# Matching a Minibinder to the Charged and Greasy Face of a PemK/MazF-Family Toxin

## The site and the starting binder

The most distinctive feature of this site is an exposed arginine on a loop. Two lysines and a second arginine sit on a nearby strand, so the patch is strongly positive, and greasy side chains lie close by. The target is a PemK/MazF-family toxin from the Bacteroidota/Chlorobiota group; many toxins of this family cut RNA. The binder is a 90-residue helical minibinder. All structures and outcomes here were computed, not measured: every statement about binding is a prediction from a modeled interface.

Target sequence: MRIGEIILIPFPFSELNKTKVRPAVVITETKDKYKDLVVSAISSVVPKNLSEREFVIESGNMNNLRVNSIVKTDRIVTVKRNEMIAELGKLTGKELQTFKSILTEMIR

Starting binder sequence: DDREEVEELMIELLKSNGVSDKEVKDFMDFFSEQSKDIIFALAKALQSGNLSKFFRIFRRLIKEFKKSSKGVDSRVFRRLIRNLRKFAFQ

This is the structural model for those sequences.
């Protein structure tokens, strides 16, 4: 898996003991034999004011999302590779540059 | 809305497996006509994290749609049914 690929994964229970299957953006793989996926969350709820660590991605044929969504770049989880349900697509070149920029700024 | 989340997931799965926009719409029309019990069971399975049950029901509906629909791309739907098996029975 490469940075900027968009996948469907199961998330852990949310409040109210519900499981959600959510899209996520791949950051990297773990360097062990499991090659688990380190990802940022995608939300279909687009707030009026985005944080500096969020950006909009437009739904379309490149990502197979139903609606315009946001990447919550700092909402990072590691998920098991075998829990990936589908590969939906990828970020555009511009969206990928934004993602990388935010990731870089987060650790400064 | 629990039903909206089920529909969103179904659409994403169909599209990511190469089902055409027309066939996605046709499947969703078919789904909208299913019994309330079936729709509720899908929503409950998804909300409770019983993904195996969700995918078992979804696969069954895909098979029923494929049988009842003229001109459906059988190859794409057979592949989709096959791809979902590992989630339905594991």

The loop arginine is R66, and its basic companions are K18, K20 and R22. The greasy surface includes L8, P23, V21, I85 and L88. The starting binder had no confident modeled placement, so its original contacts could not be read. Each design below was compared with the reference, meaning the best design up to that point.

## The first helix along L8, L88 and R66

The first design carried three mutations in the binder's first helix: E5D, I11V and E12M. Our model estimated that together they greatly boosted binding, and the trio became the reference. In the new model, D5 formed a salt bridge with the target's K20, V11 packed against R66, and M12 nestled among L8, P23, L65 and L88. Replacing a charged glutamate with greasy methionine plausibly suited that last pocket, though the three contributions could not be separated.

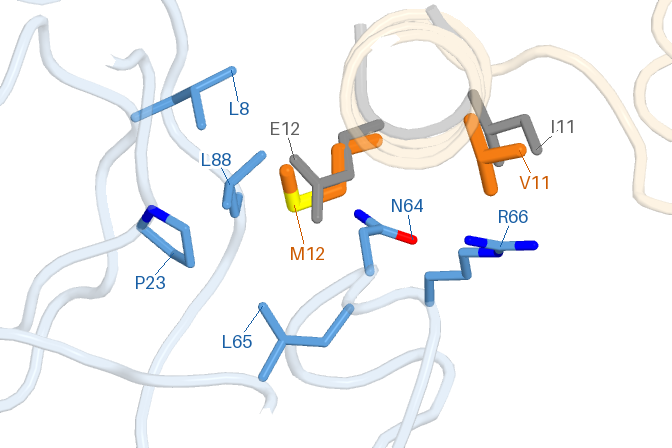
Binder mutations E12M and I11V beside target residues L8, P23, L65, R66 and L88, with old side chains gray, new ones orange and target residues blue. In every panel, a dashed line is a polar contact in that particular model; only those that persist from model to model count as bonds in the text.

## The fifth helix at I85

The next design changed one residue of the binder's fifth helix, F87L. It was expected to raise affinity for the target, and L87 was carried forward. Both side chains packed on the target's I85. With leucine there, the binder's L46 also reached V21, F55 reached I85, and the Q47 backbone hydrogen-bonded with the T19 backbone. The smaller, non-aromatic side chain may have let these neighbors settle closer.

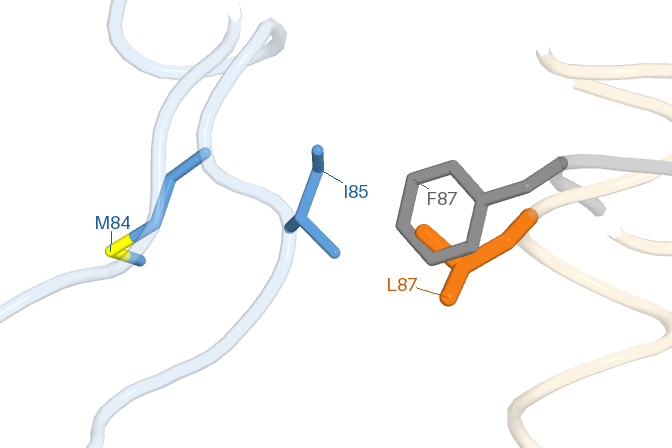
Binder mutation F87L near target residues M84 and I85.

## The R66 loop and the outer helices

E4D, in the first helix, was then paired with E33G in the second. The pair was predicted to make the binder stickier toward the target, and both mutations joined the reference. E4 had only grazed the target's R66, whereas D4 formed a salt bridge with it. Position 33 had no steady target contact before or after, so the new charge pairing is the likelier reason, though the two mutations were not tested apart.

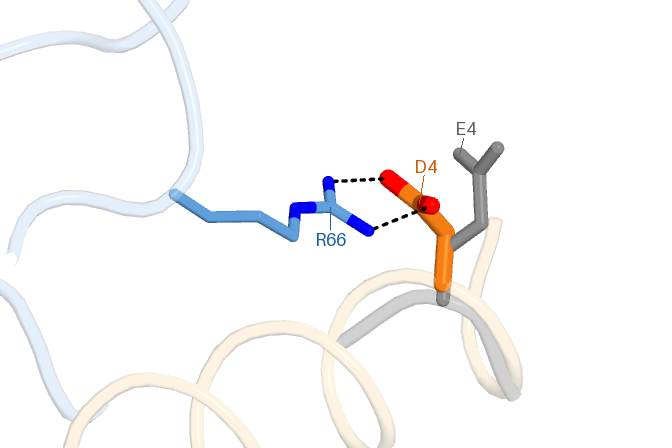
Binder mutation E4D facing target residue R66.

S52K placed a lysine on the binder's fourth helix. For this variant, predicted binding affinity held about steady, and the reference kept S52. Neither side chain made steady contact with the target, which fits the flat result.

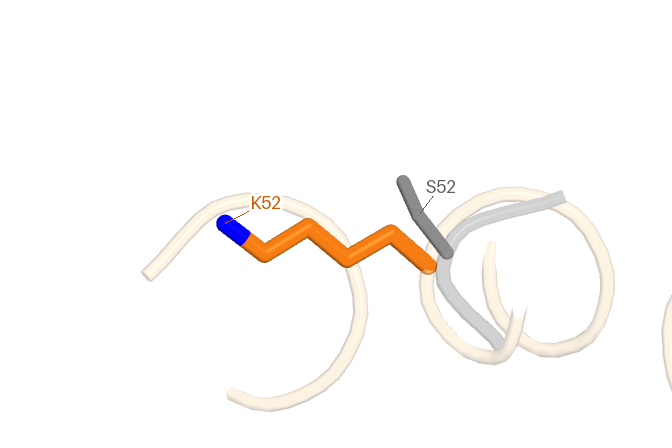
Binder mutation S52K, with no target residue close enough to be drawn.

E8D shortened an acidic side chain in the first helix. For the binder carrying it, association with the target was predicted to be disfavored relative to the reference, which kept E8. E8 had bridged to the target's R22 and packed on R66; D8 bridged to R66 instead. The binder's E7 gained a salt bridge with R66 while D4 lost its own. The shorter acid probably could not serve both arginines as well.

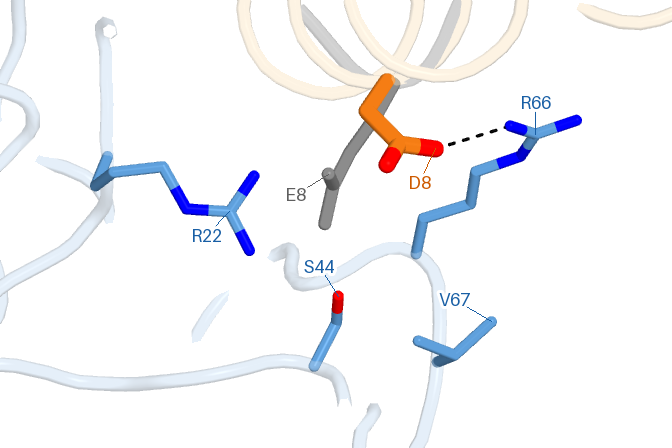
Binder mutation E8D among target residues R22, S44, R66 and V67.

## From the paired arginines to the L8 pocket

The next design combined E8K in the first helix, Q47A in the third and Q90F in the C-terminal tail. Our model estimated that the set greatly diminished binding, so the reference stood. It also gave no reliable placement for the variant. In the reference, E8 engaged R22 and R66, Q47 packed on K18 and paired through its backbone with T19, and Q90 skimmed N82. A lysine facing two target arginines probably brought charge repulsion, but the other changes may have contributed.

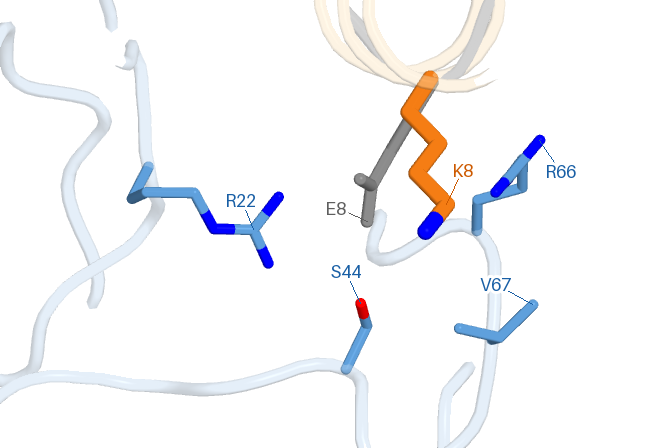
Binder mutation E8K, laid onto the earlier design's pose, near target residues R22, S44, R66 and V67.

M12Q and K15R, both in the first helix, were joined by F55Y in the fourth. The combination was expected to lower affinity for the target sharply, and none of it was kept. The reference's M12 filled the space between L8, P23, L65 and L88, K15 packed on N64, and F55 packed on I85. With no trustworthy pose for the variant, its new contacts are unknown. Polar glutamine in a greasy pocket is a plausible cause, not an isolated one.

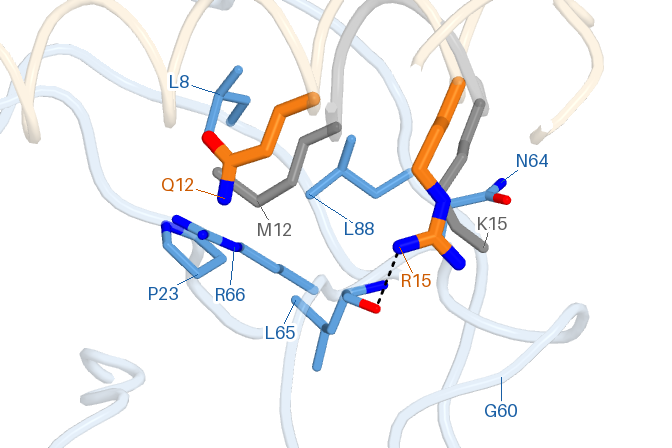
Binder mutations M12Q and K15R near target residues L8, P23, N64, L65 and L88.

E7S and L9M altered the first helix, and L87N altered the fifth. Together they were predicted to leave the binder far less sticky toward the target, and the reference was unchanged. Its E7 lightly touched R66, L9 packed on L8 and V21, and L87 packed on I85. The variant's placement was again uncertain. Putting polar asparagine against I85 may have hurt, but the combination hides each mutation's share.

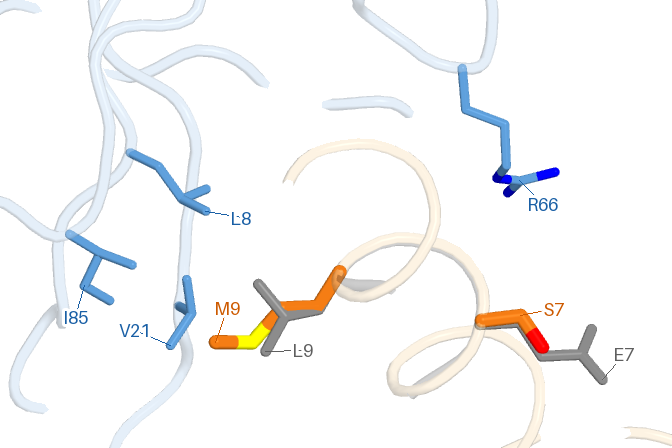
Binder mutations L9M and E7S near target residues L8, V21, R66 and I85.

E8L and M12H came next, both in the first helix. For this variant, the predicted binding affinity declined steeply, and the reference remained in place. Leucine could not replace E8's salt bridge with R22, and histidine was a more polar substitute for M12 in its greasy pocket. Either mismatch could explain the drop, since the model offered no dependable pose to tell them apart.

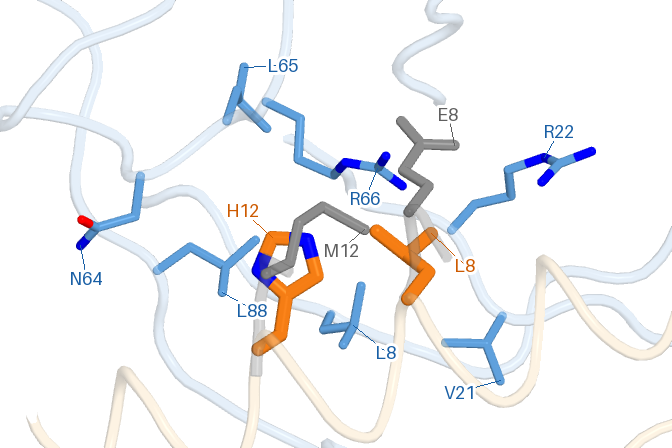
Binder mutations M12H and E8L near target residues L8, R22, L65, R66 and L88.

## The V21 strand

L46T altered the binder's third helix. Association with the target was predicted to be about on par with the reference, which retained L46. Leucine had packed on the target's V21; threonine only brushed T19. The loss of that greasy contact apparently cost little, suggesting that position 46 sat at a forgiving edge.

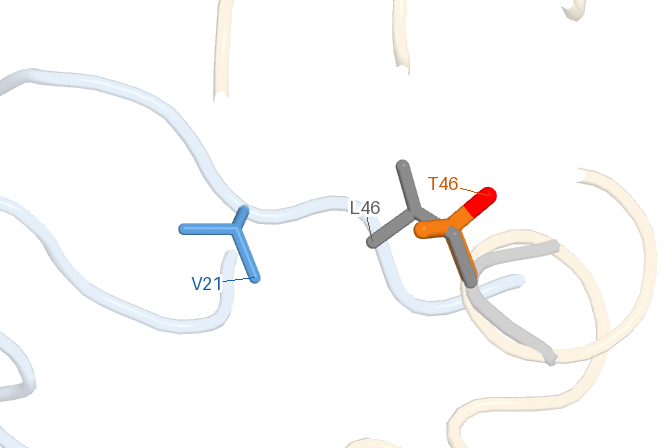
Binder mutation L46T near target residue V21.

Q47N in the third helix, L51F in the fourth and L87I in the fifth were tested together. Our model estimated that they diminished binding, and the reference was kept. F51 still packed on V21 and added P10, while I87 still packed on I85. However, N47 only skimmed K18, its backbone bond with T19 was gone, and L46 no longer packed on V21. Those losses may have outweighed the aromatic gain.

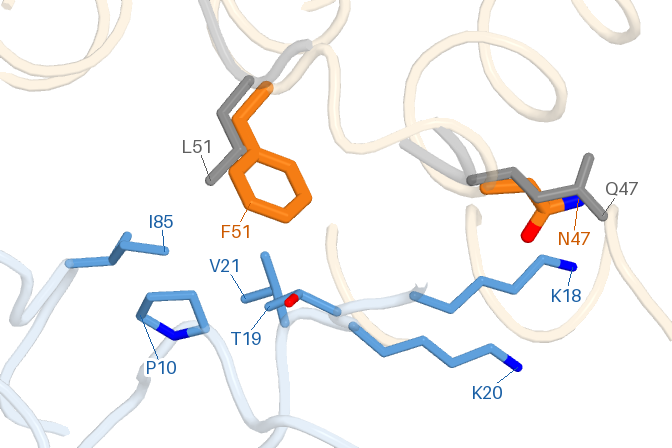
Binder mutations L51F and Q47N near target residues P10, K18, T19 and V21.

## The N64–L65 loop and its neighbors

R3L and K15R both lay in the first helix. The pair was expected to raise affinity for the target, and both mutations entered the reference. Position 3 made no steady contact either way. K15 had packed on the target's N64; R15 kept that packing and added a hydrogen bond to the L65 backbone, a plausible source of the gain. The binder's L46 lost its packing on V21, so the improvement did not depend on that contact.

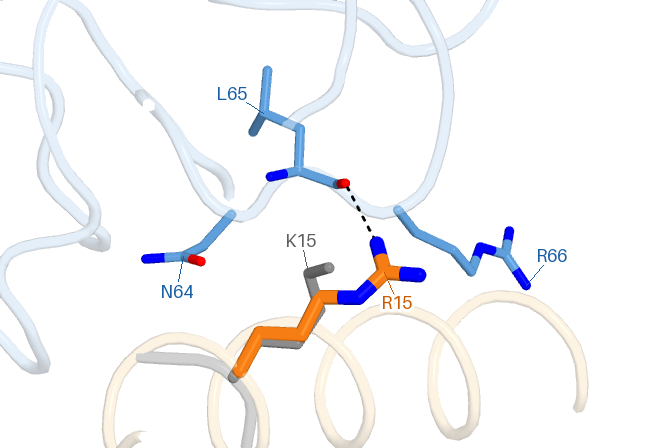
Binder mutation K15R near target residues N64, L65 and R66.

L9V trimmed another first-helix side chain. It was predicted to make the binder stickier toward the target, and V9 was carried forward. L9 had packed on both L8 and V21, while V9 packed on V21 alone, and L46 regained its own V21 contact. The smaller side chain may have relieved crowding along this strand.

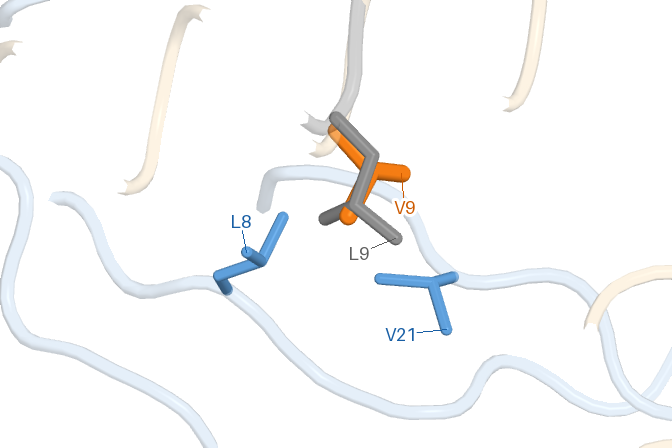
Binder mutation L9V near target residues L8 and V21.

R15H in the first helix was combined with Q47Y in the third. For this variant, the predicted binding affinity declined, leaving the reference as it was. H15 still packed on N64 but lost R15's hydrogen bond to the L65 backbone. Y47 grazed N17 as well as K18 and T19, and D4 lost its salt bridge with R66. The lost polar contacts fit the decline, though the two mutations were not separated.

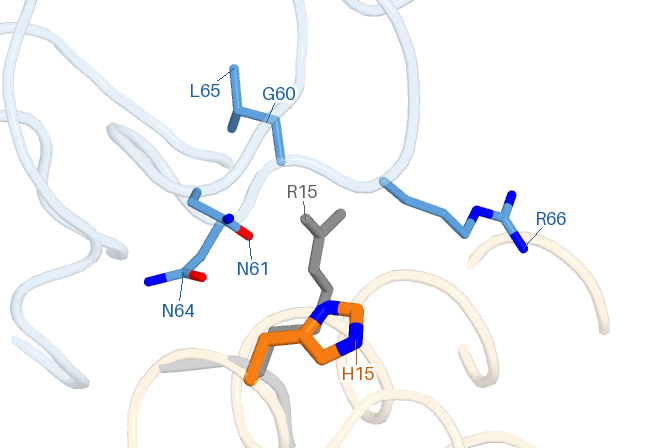
Binder mutations around R15H, near target residues G60, N61, N64, L65 and R66.

## L88 and the basic patch

S16D, in the first helix, was tested alone. Association with the target was predicted to be strongly disfavored relative to the reference, which kept S16. Both side chains packed on the target's L88, so the contacts alone do not explain the size of the drop. A likely reason is the cost of placing a negative charge against a greasy leucine.

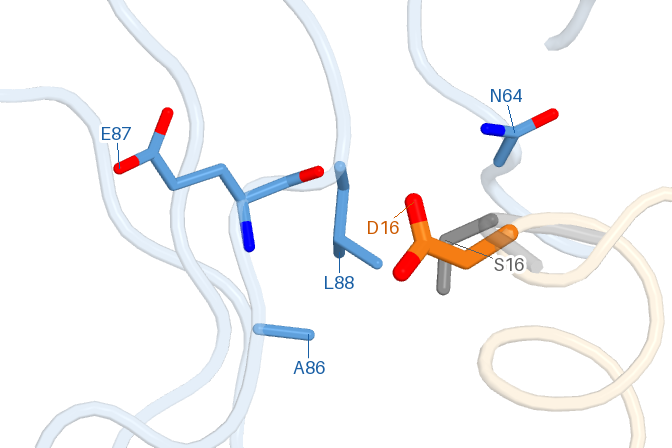
Binder mutation S16D near target residues N64, A86, E87 and L88.

E7Y and V9Y placed two tyrosines in the first helix. Our model estimated that they greatly diminished binding, and the reference held. Y9 packed on V21 and gained hydrogen bonds to R22 and to the V21 backbone. Yet E7's salt bridge with R66 disappeared, as did D4's with R66 and E8's with R22, and L46 left V21. The new hydrogen bonds probably could not repay so much lost charge pairing.

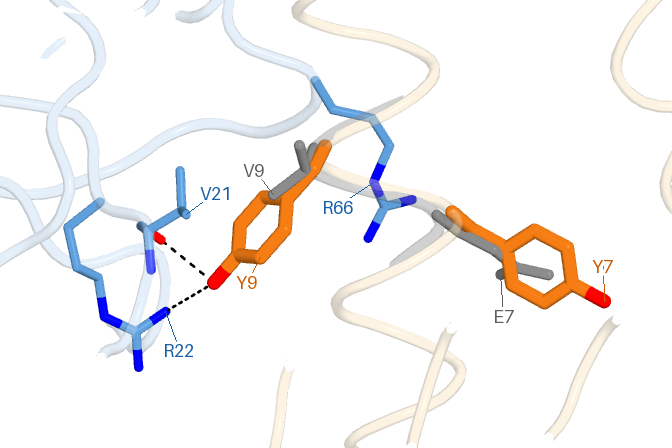
Binder mutations V9Y and E7Y near target residues V21, R22 and R66.

E8F and R15I in the first helix were joined by Q90L in the tail. The set was expected to lower affinity for the target sharply, and the reference was retained. The whole binder shifted. F8 packed on L8 and R66, and L90 packed on N82 and E83, but E8's bridge to R22 and R15's contacts with N64 and L65 were lost. Extra greasy packing apparently did not replace those polar anchors.

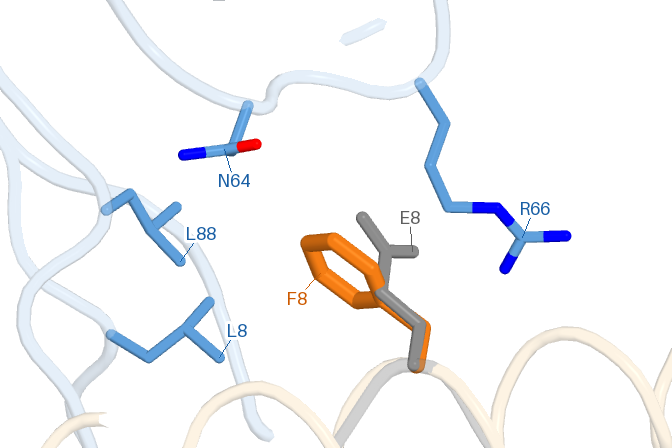
Binder mutation E8F, with the old binder laid onto the new pose, near target residues L8, N64, R66 and L88.

## V21 and R22 revisited

L46M returned to the third helix. It was predicted to leave the binder about as sticky toward the target as before, so the reference kept L46. M46 still packed on V21. L51 gained P10 and the Q47 backbone regained its bond with T19, while E7 lost its salt bridge with R66. Swapping one flexible greasy side chain for another fits the small effect.

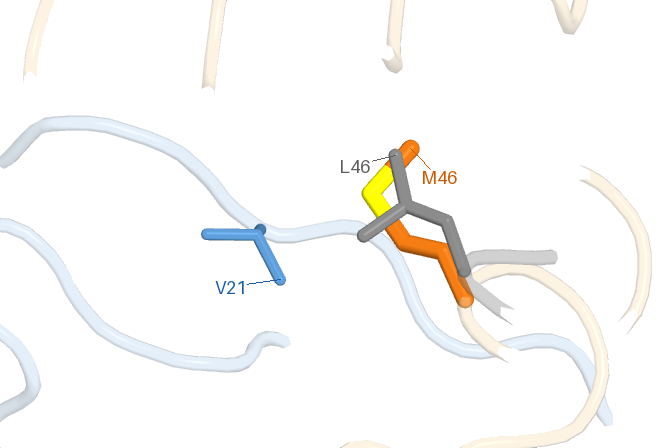
Binder mutation L46M near target residue V21.

E8D and S16A in the first helix were combined with Q47E in the third. For this variant, the predicted binding affinity declined, and the reference stayed unchanged. D8 packed on and bridged to R66 but no longer reached R22; A16 still packed on L88, and E47 had no steady contact. L13 gained I85, while D4 and D5 lost their bridges to R66 and K20. The weakened charge network is the likeliest reason.

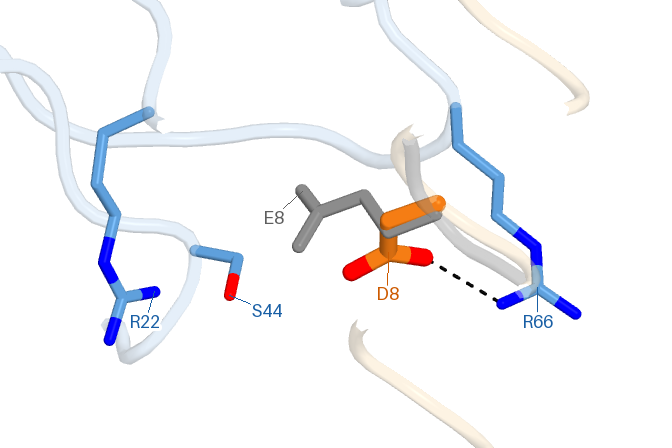
Binder mutation E8D near target residues R22, S44 and R66.

The overall best design was therefore the reference carrying R3L, E4D, E5D, L9V, I11V, E12M, K15R, E33G and F87L. It was predicted to bind far better than the starting binder, now with a confident modeled interface.

Final binder sequence: DDLDDVEEVMVMLLRSNGVSDKEVKDFMDFFSGQSKDIIFALAKALQSGNLSKFFRIFRRLIKEFKKSSKGVDSRVFRRLIRNLRKLAFQ

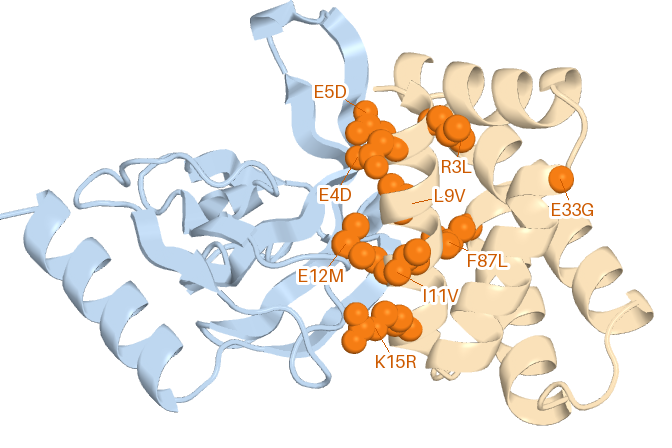
The whole final complex, with the target pale blue, the binder pale orange and the side chains that differ from the start shown as orange spheres.

## What this target wants from a binder

The predictions favored a first helix that was acidic on one side and greasy on the other. D4 and E7 paired with the target's R66, D5 with K20, and E8 with R22. Glutamate at position 8 had the clearest support: aspartate alone was predicted to be worse, and lysine, leucine and phenylalanine each appeared in much poorer combinations.

Position 12 favored methionine among L8, P23, L65 and L88, while position 9 favored compact valine against V21. Arginine suited position 15, beside N64 and L65, although its gain arrived alongside R3L. Position 16 favored small serine; a negative charge there was predicted to be very costly.

On the other helices, L51, F55 and L87 supplied greasy contacts to V21 and I85, with leucine favored over phenylalanine at 87. Position 46 tolerated change. The predictions advised against positive or greasy replacements at position 8, polar ones at 12, and broad swaps that break several salt bridges at once. Where mutations were tested together, these remain leads, not settled rules.